# Minibinder designs against a Hymenobacter WD40 repeat domain-containing protein

Target sequence: MARISAKSPLGQQIYSELKILDLAAGRLRRLGKGQRYAAAALSPDGARLVAVRTDEAYHHALVILDATNGAVITTLPNPHNDFYQQPRFTPDGRRVVVVALSAAGKTLKLLDTTTGQSANLLPVANVNLANPQPWGDYVLYNSPQSG

Starting binder: DEEEEVKKILEELAFPIVDNIKEELLKSGEKYKTTLHIVKNGKKTYTLNLVLEAEEEDGELDVDIELEGYTVEEN

In silico complex, binder last:
Amino acid sequence: MARISAKSPLGQQIYSELKILDLAAGRLRRLGKGQRYAAAALSPDGARLVAVRTDEAYHHALVILDATNGAVITTLPNPHNDFYQQPRFTPDGRRVVVVALSAAGKTLKLLDTTTGQSANLLPVANVNLANPQPWGDYVLYNSPQSG
Amino acid sequence: DEEEEVKKILEELAFPIVDNIKEELLKSGEKYKTTLHIVKNGKKTYTLNLVLEAEEEDGELDVDIELEGYTVEEN
Repeated sequence: MARISAKSPLGQQIYSELKILDLAAGRLRRLGKGQRYAAAALSPDGARLVAVRTDEAYHHALVILDATNGAVITTLPNPHNDFYQQPRFTPDGRRVVVVALSAAGKTLKLLDTTTGQSANLLPVANVNLANPQPWGDYVLYNSPQSG
Repeated sequence: DEEEEVKKILEELAFPIVDNIKEELLKSGEKYKTTLHIVKNGKKTYTLNLVLEAEEEDGELDVDIELEGYTVEEN
């Protein structure tokens, strides 16, 4: 049995992150007709956003945007048209981890924002996956029913 | 040896673990039991059964993390 103690600030950080996301979401909604943006997250330096875009034909993509003006920087390839949820930048801002859902099930997918290369971090399976949080060489995640 | 690896991971990840569950921990009040999964470079998956207990103190959350059990799988 192991026991660890940790401290976490309760205050201002959470409020600031939500306010930035609300402003960014407003800009994302204004970017295009017939396209829907969801699940936006800021890069660690606050300069970019990653969002899930779905067009009228139900093609899904991760889009990297300039957080200041909402301009599209890049659209990441999605050759199998996975459905994406909860994208998060890695701490260095270079890659994005995302929950990816296909007919075969769920996985965590890691995408390089520069090259567009991707890899599955887990075998694709019929499991619940949520709330990925990249940290160093690790990605933490949970099952909604565990907690 | 495997237990030492998991203990080291808990020490390295204590802060993000608390951040991951902070909202649920605050709702629970006293003890919060959860299962956390960690994948390392797509190679290993750790499943940790945790009991967390928090005390609010001067704008901070003091959290004790107890490892009840674990599994380690190669991917």

All structures and changes in binding described here were computed, not measured.

## Design 1: V39H/V63M

Variant V39H/V63M behaved in the model as a severely compromised binder, with no reliable pose. In the template, the starting binder, Val39 in strand 1 paired backbones with the target's Val139 and packed against its Leu121, Leu122 and Tyr141. Val63 in strand 3 paired with the target's Ala6. Polar histidine may have suited the hydrophobic patch poorly, but neither replacement was tested alone.

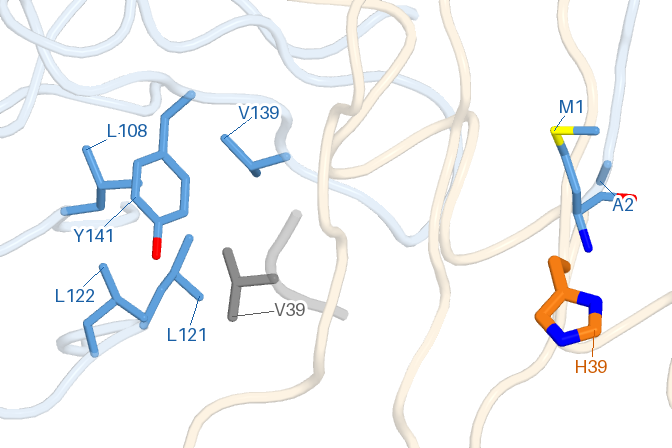
V39H overlaid on the earlier pose, with the old side chain gray, the new one orange, and target residues including Leu121, Leu122, Val139 and Tyr141 blue. Only one of the repeated predictions is pictured each time, with dashes for its possible hydrogen bonds; the description keeps to bonds found in a majority of the models.

## Design 2: E56D/D64S

E56D/D64S probably impaired binding greatly, and no dependable pose emerged. The binder's Glu56 in strand 2 had rested against target Leu10, and Asp64 in strand 3 had hydrogen-bonded to target Ser5. Both replacements shortened a side chain, perhaps putting those partners out of reach.

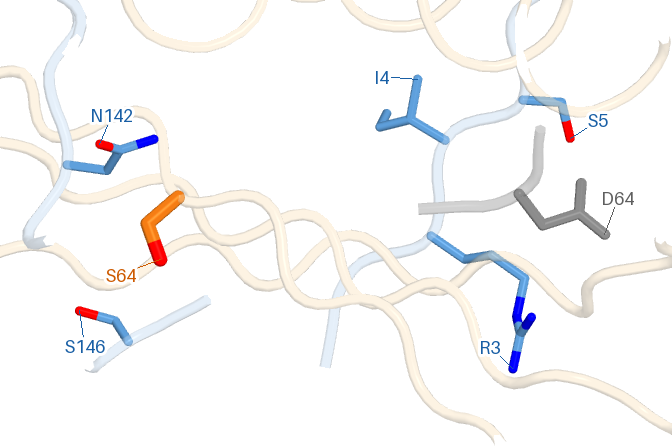
D64S overlaid on the earlier pose, near target Arg3, Ile4 and Ser5.

## Design 3: E66T

For E66T, computed binding was much weaker, and the binder could not be placed with confidence. Glu66 in strand 3 had lain against the target's Met1 and Arg3, forming a salt bridge with the latter. Threonine generally suits strands, so the likelier problem was lost reach or charge.

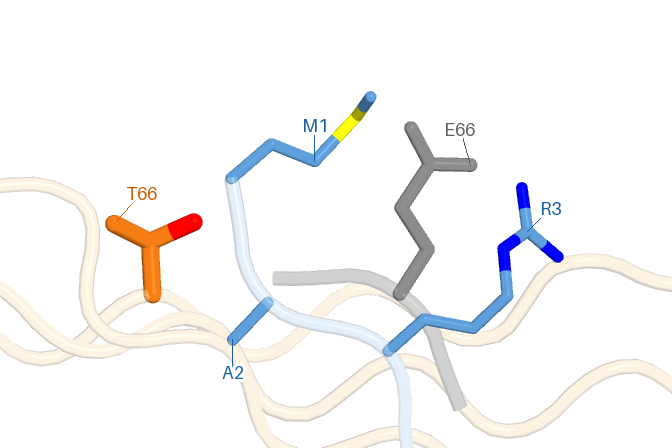
E66T overlaid on the earlier pose, beside target Met1, Ala2 and Arg3.

## Design 4: T35Y

T35Y was flagged as probably far looser than the template, without a trustworthy pose. Thr35 in strand 1 had only grazed the target's Asn142 and Ser146. Such marginal contacts did not explain the loss, though the ring may have lacked room.

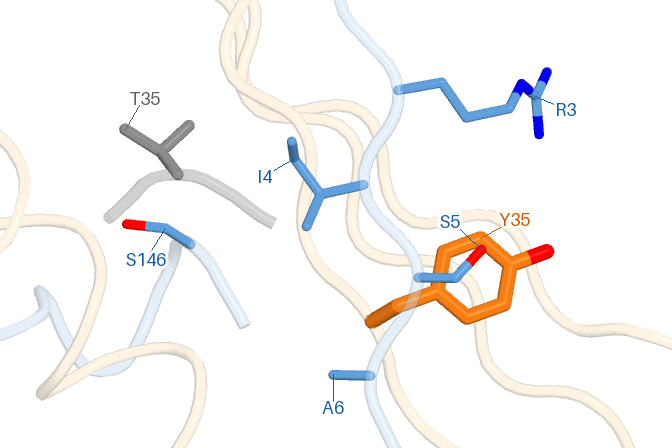
T35Y overlaid on the earlier pose, with target Ser5, Ala6 and Ser146.

## Design 5: P16L

Variant P16L was predicted to be an improved binder and became the template. In helix 1, Leu16 kept proline's packing against the target's Trp135 and Leu140 and also reached its Gln133. Leucine offers more hydrophobic surface and restores a backbone hydrogen-bond donor to the helix, and either could have helped. Nearby, the binder's Asn20 gave up hydrogen bonds to target Asn131 and Asn142 and took over from Leu13 in touching target Leu140.

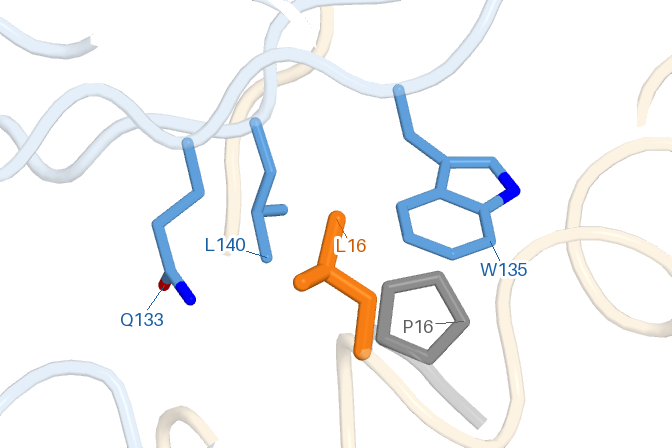
P16L beside target Gln133, Trp135 and Leu140.

## Design 6: T45Q

T45Q brought a large probable impairment. Thr45 in strand 2 had merely brushed the target's Leu122 and Tyr141, whereas glutamine packed against Leu122. Elsewhere, binder Lys40 gained contact with target Asp137, but Leu16 left target Leu140 and Asp62 lost its salt bridge to target Lys7. These shifts did not clearly account for so large a drop.

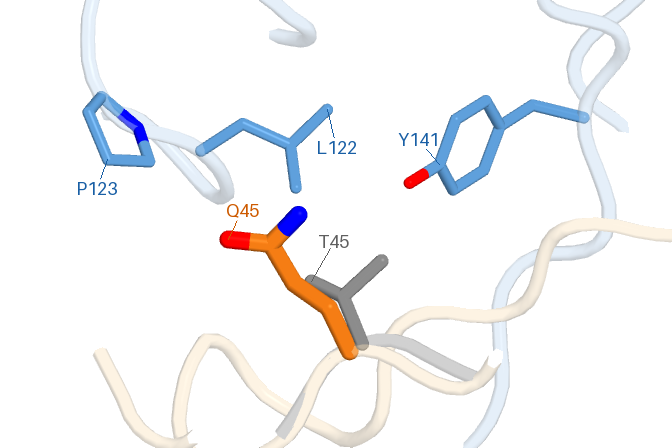
T45Q with target Leu122, Pro123 and Tyr141.

## Design 7: T45F/L61W

The calculation for T45F/L61W gave much weaker binding. Phe45 reached the target's Leu122 and Pro123. In strand 3, Trp61 kept leucine's backbone bond to target Ser8 and its contact with Leu10, but no longer packed on Ser8. The binder also lost contacts from Asn20, Lys22 and Val39 to target Leu140, Ser8 and Leu121, respectively. Either bulky ring may have disturbed the fit.

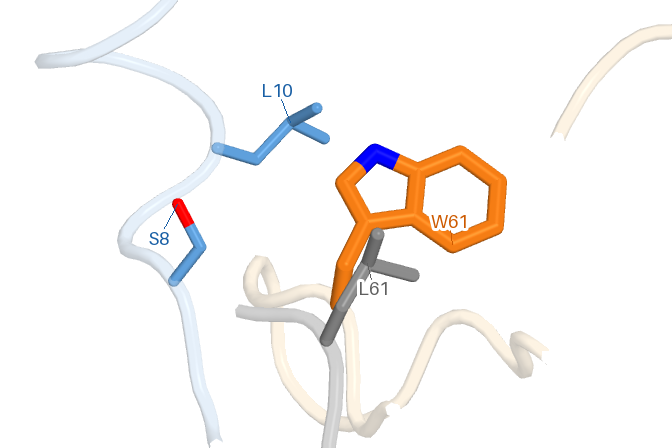
L61W beside target Ser8 and Leu10.

## Design 8: I17Y/H37L

I17Y/H37L looked likely to bind far more loosely than the template, and it adopted a different pose. Ile17 in helix 1 had skimmed target Leu140, while His37 in strand 1 had paired backbones with target Tyr141 and packed along Tyr141 to Ser143. Tyr17 now met the target's Leu21, Gly26 and Leu28, and Leu37 its Lys19 and Leu21. These new contacts apparently made a poor substitute for the original site.

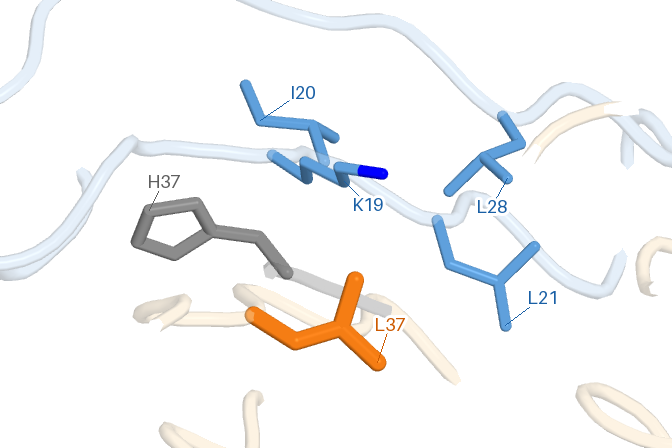
H37L with the old binder overlaid on the new pose, near target Lys19, Ile20, Leu21 and Leu28.

## Design 9: E3D/K40E

Variant E3D/K40E was modelled as a badly compromised binder with no credible pose. Glu3 in helix 1 had scarcely met target Met1, while Lys40 in strand 1 had packed on target Tyr138. A glutamate at 40 might have been repelled by the target's neighbouring Asp137, although E3D could also have contributed.

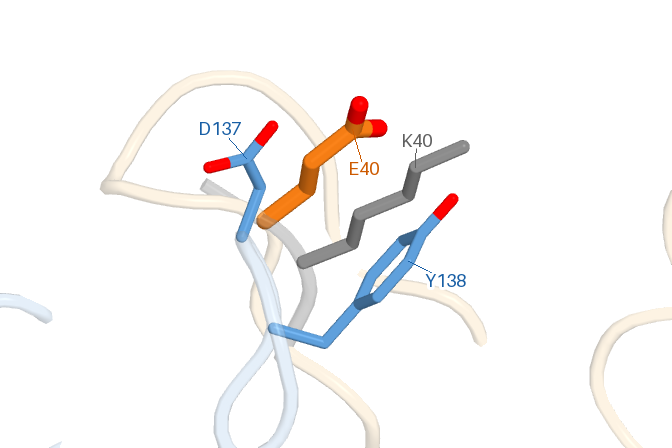
K40E beside target Asp137 and Tyr138.

## Design 10: H37Y/D62L

H37Y/D62L gave a probable improvement and became the template. Tyr37 preserved histidine's backbone pairing with target Tyr141 and its packing along Tyr141 to Ser143. Leu62 in strand 3 gave up the salt bridge to target Lys7 and made only glancing contact. The binder's Asn20 regained its hydrogen bond to target Asn142, while Leu16 and Leu36 left target Leu140.

Tyrosine's larger ring may have covered its site better, and both new residues favor strands more than those they replaced, but their contributions could not be separated. The Asp62 salt bridge was evidently dispensable here.

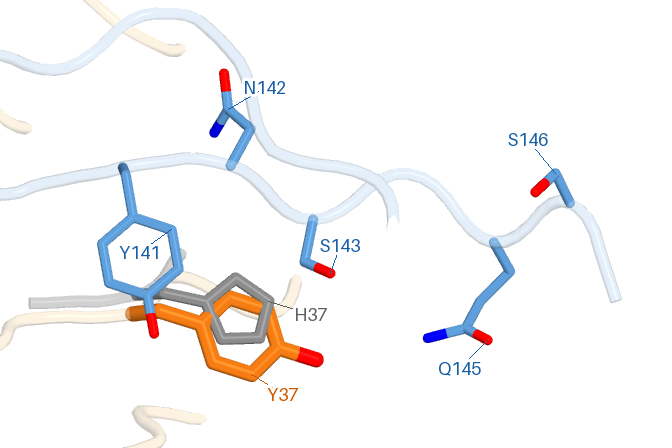
H37Y alongside target Tyr141, Asn142 and Ser143.

## Design 11: L16P

Computed binding for L16P was weaker than the template's. Proline touched the target's Trp135 and Leu140 but lost Gln133, and the binder's Ile17 and Asn20 came off target Leu140. New contacts between the start of the helix and target Met1, Ala2 and Ile4 did not compensate. The reversal supported leucine at 16 in this background too.

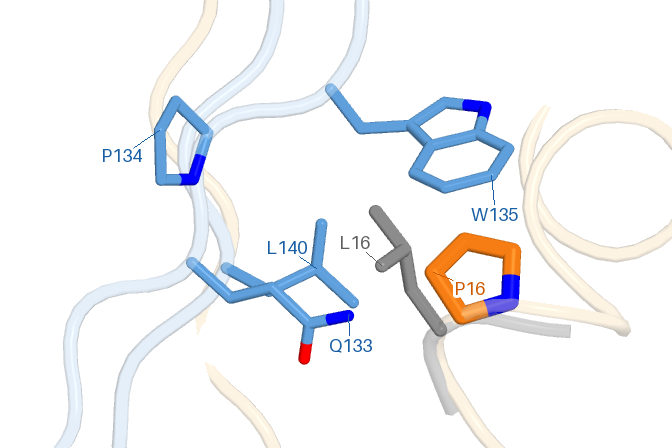
L16P beside target Gln133, Trp135 and Leu140.

## Design 12: I65A

I65A was flagged as probably much looser than the template. Ile65 in strand 3 had both paired backbones with the target's Ile4 and packed against it, whereas alanine held no persistent contact. Since alanine can form the same backbone bonds, the branched hydrophobic side chain probably helped keep the strands together.

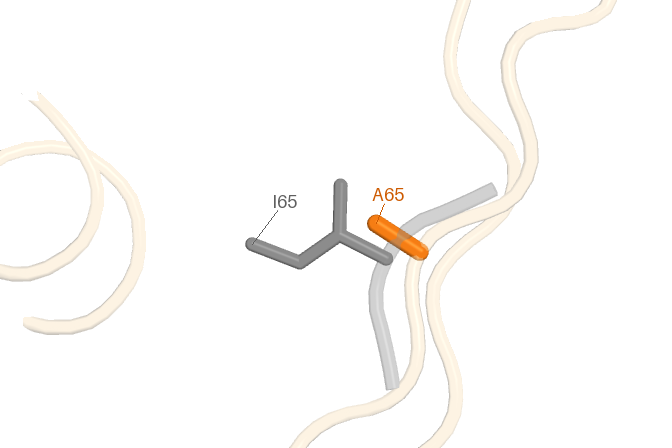
I65A with the old binder overlaid on the new pose, and no target residue near enough to draw.

## Design 13: N41D/E66T

Variant N41D/E66T behaved computationally as a heavily compromised binder, lacking a reliable pose. Asn41, in the loop after strand 1, had touched the target's Asp137 and bonded to its backbone, so aspartate risked charge repulsion. Glu66 packed only on target Met1 in this template. E66T alone had already been damaging in design 3, so N41D could not be judged separately.

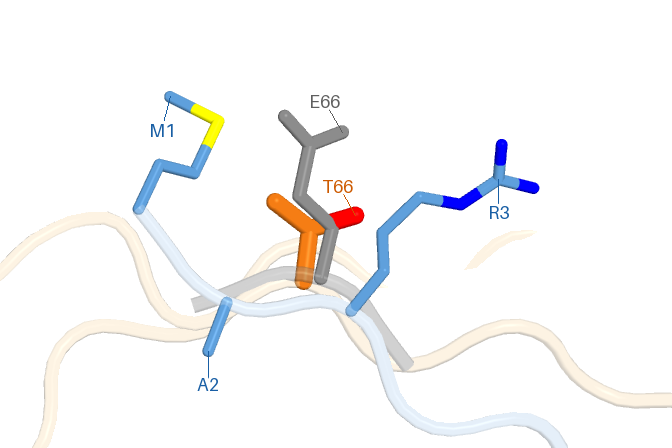
E66T beside target Met1, Ala2 and Arg3.

## Design 14: K8E/N41V

K8E/N41V probably impaired binding severely, leaving the pose uncertain. Lys8 in helix 1 had been at the fringe of target Tyr138. Valine at 41 could not have repelled target Asp137, but may have fitted the loop less well than asparagine. The charge reversal at 8 was another possible cause.

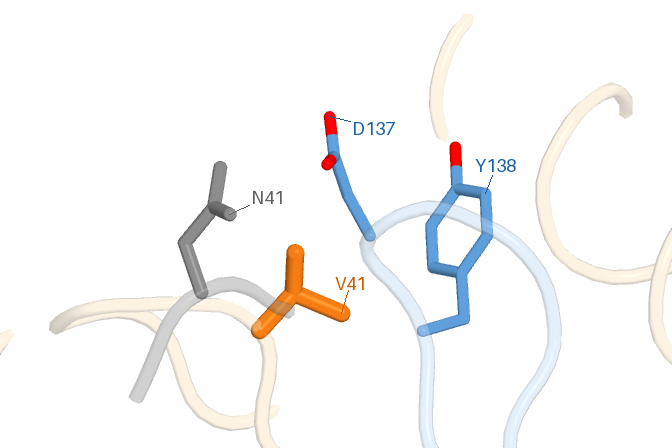
N41V overlaid on the earlier pose, near target Asp137 and Tyr138.

## Design 15: L13T

For L13T, the model returned much weaker binding and no convincing pose. Leu13 in helix 1 had packed against the target's Tyr138. Threonine, shorter, more polar and less suited to helices, probably could not cover that ring.

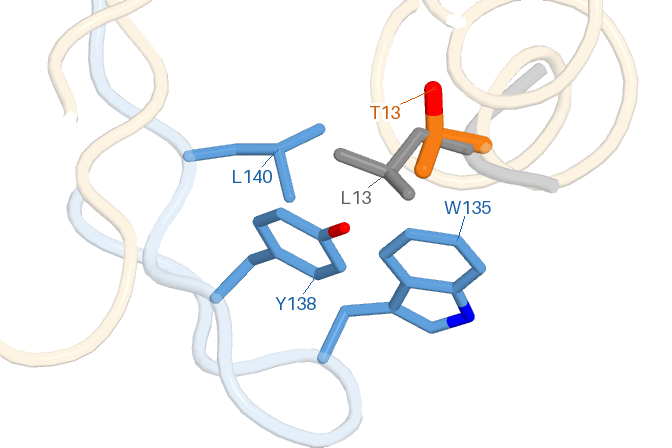
L13T with target Trp135, Tyr138 and Leu140.

## Design 16: L16P/E66T

L16P/E66T was marked as probably far looser than the template. Pro16 kept target Trp135 but lost Gln133, and Thr66 made no lasting contact. The binder's Asn20 lost target Leu140 and Asn142, though Leu13 and Leu36 picked up Leu140. The drop exceeded that for L16P alone, again implicating E66T.

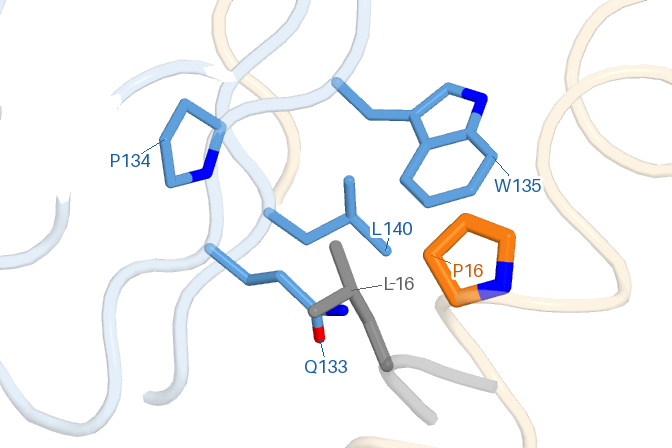
L16P with target Gln133, Trp135 and Leu140.

## Design 17: L16P/N41D

Variant L16P/N41D was predicted to be a greatly compromised binder. Pro16 again lost target Gln133. Asp41 retained the backbone bond to target Asp137 but brought two negative charges close together. Because L16P alone had cost less, that repulsion plausibly added to the loss.

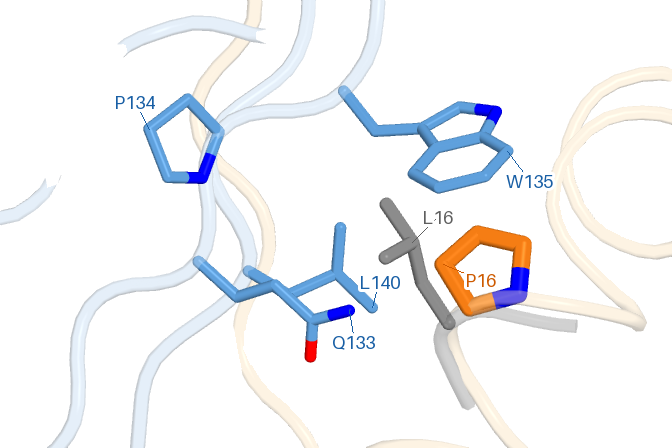
L16P near target Gln133, Pro134 and Trp135.

## Design 18: L61D

L61D produced a large probable impairment, with no dependable pose. Leu61 had paired backbones with the target's Ser8 and packed against Ser8 and Leu10. Aspartate put a charge beside that hydrophobic leucine and is a poor strand former. Together with design 7, this suggested a preference for a medium-sized hydrophobic side chain.

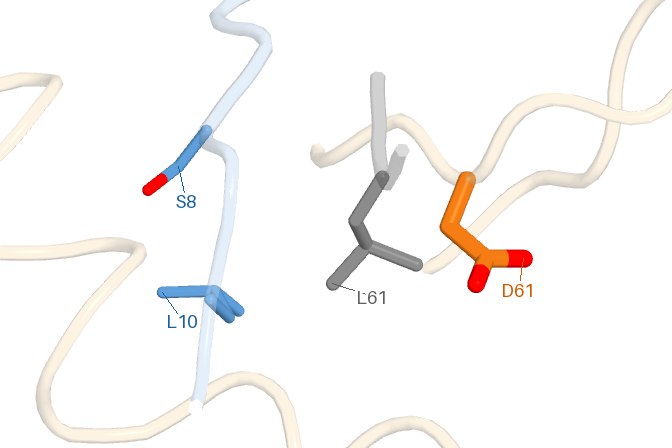
L61D beside target Ser8 and Leu10.

## What the predictions favor

The best binder was design 10, carrying P16L/H37Y/D62L. It had a confidently modelled interface and was predicted to bind far better than the start.

Final sequence: DEEEEVKKILEELAFLIVDNIKEELLKSGEKYKTTLYIVKNGKKTYTLNLVLEAEEEDGELLVDIELEGYTVEEN

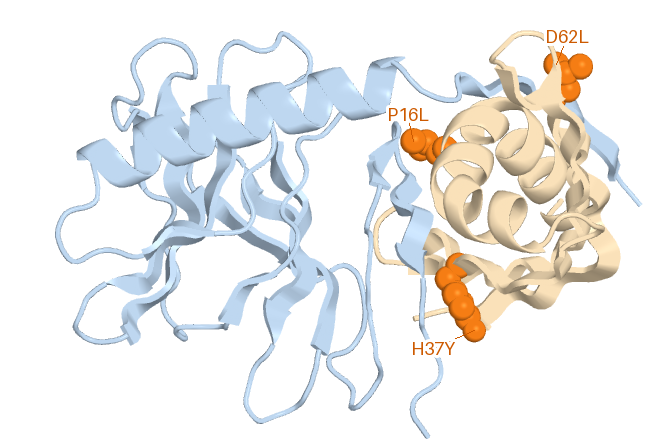
The final complex, with the target pale blue, the binder pale orange, and the side chains at replaced positions 16, 37 and 62 as orange spheres.

The predictions favored a binder that paired with two target strands. Binder residues 37, 39 and 41 bonded to the backbone of target Tyr141, Val139 and Asp137, while 61, 63, 65 and 67 bonded to target Ser8, Ala6, Ile4 and Ala2. Along these strands, the models preferred hydrophobic Leu61 and Ile65 and a long, acidic Glu66. Val39 filled the hydrophobic patch around target Leu122, and neutral Asn41 suited target Asp137. Tyr37 and Leu62 were supported only as a pair. On the helix, leucine was favored at 13, against target Tyr138, and at 16, against target Gln133 and Trp135.

The predictions argued against proline at 16, shorter side chains at 13, 65 and 66, and aspartate at 61 or, less directly, beside target Asp137. Enlarging the peripheral Thr35 or Thr45 was also disfavored, even where it added contact with the target.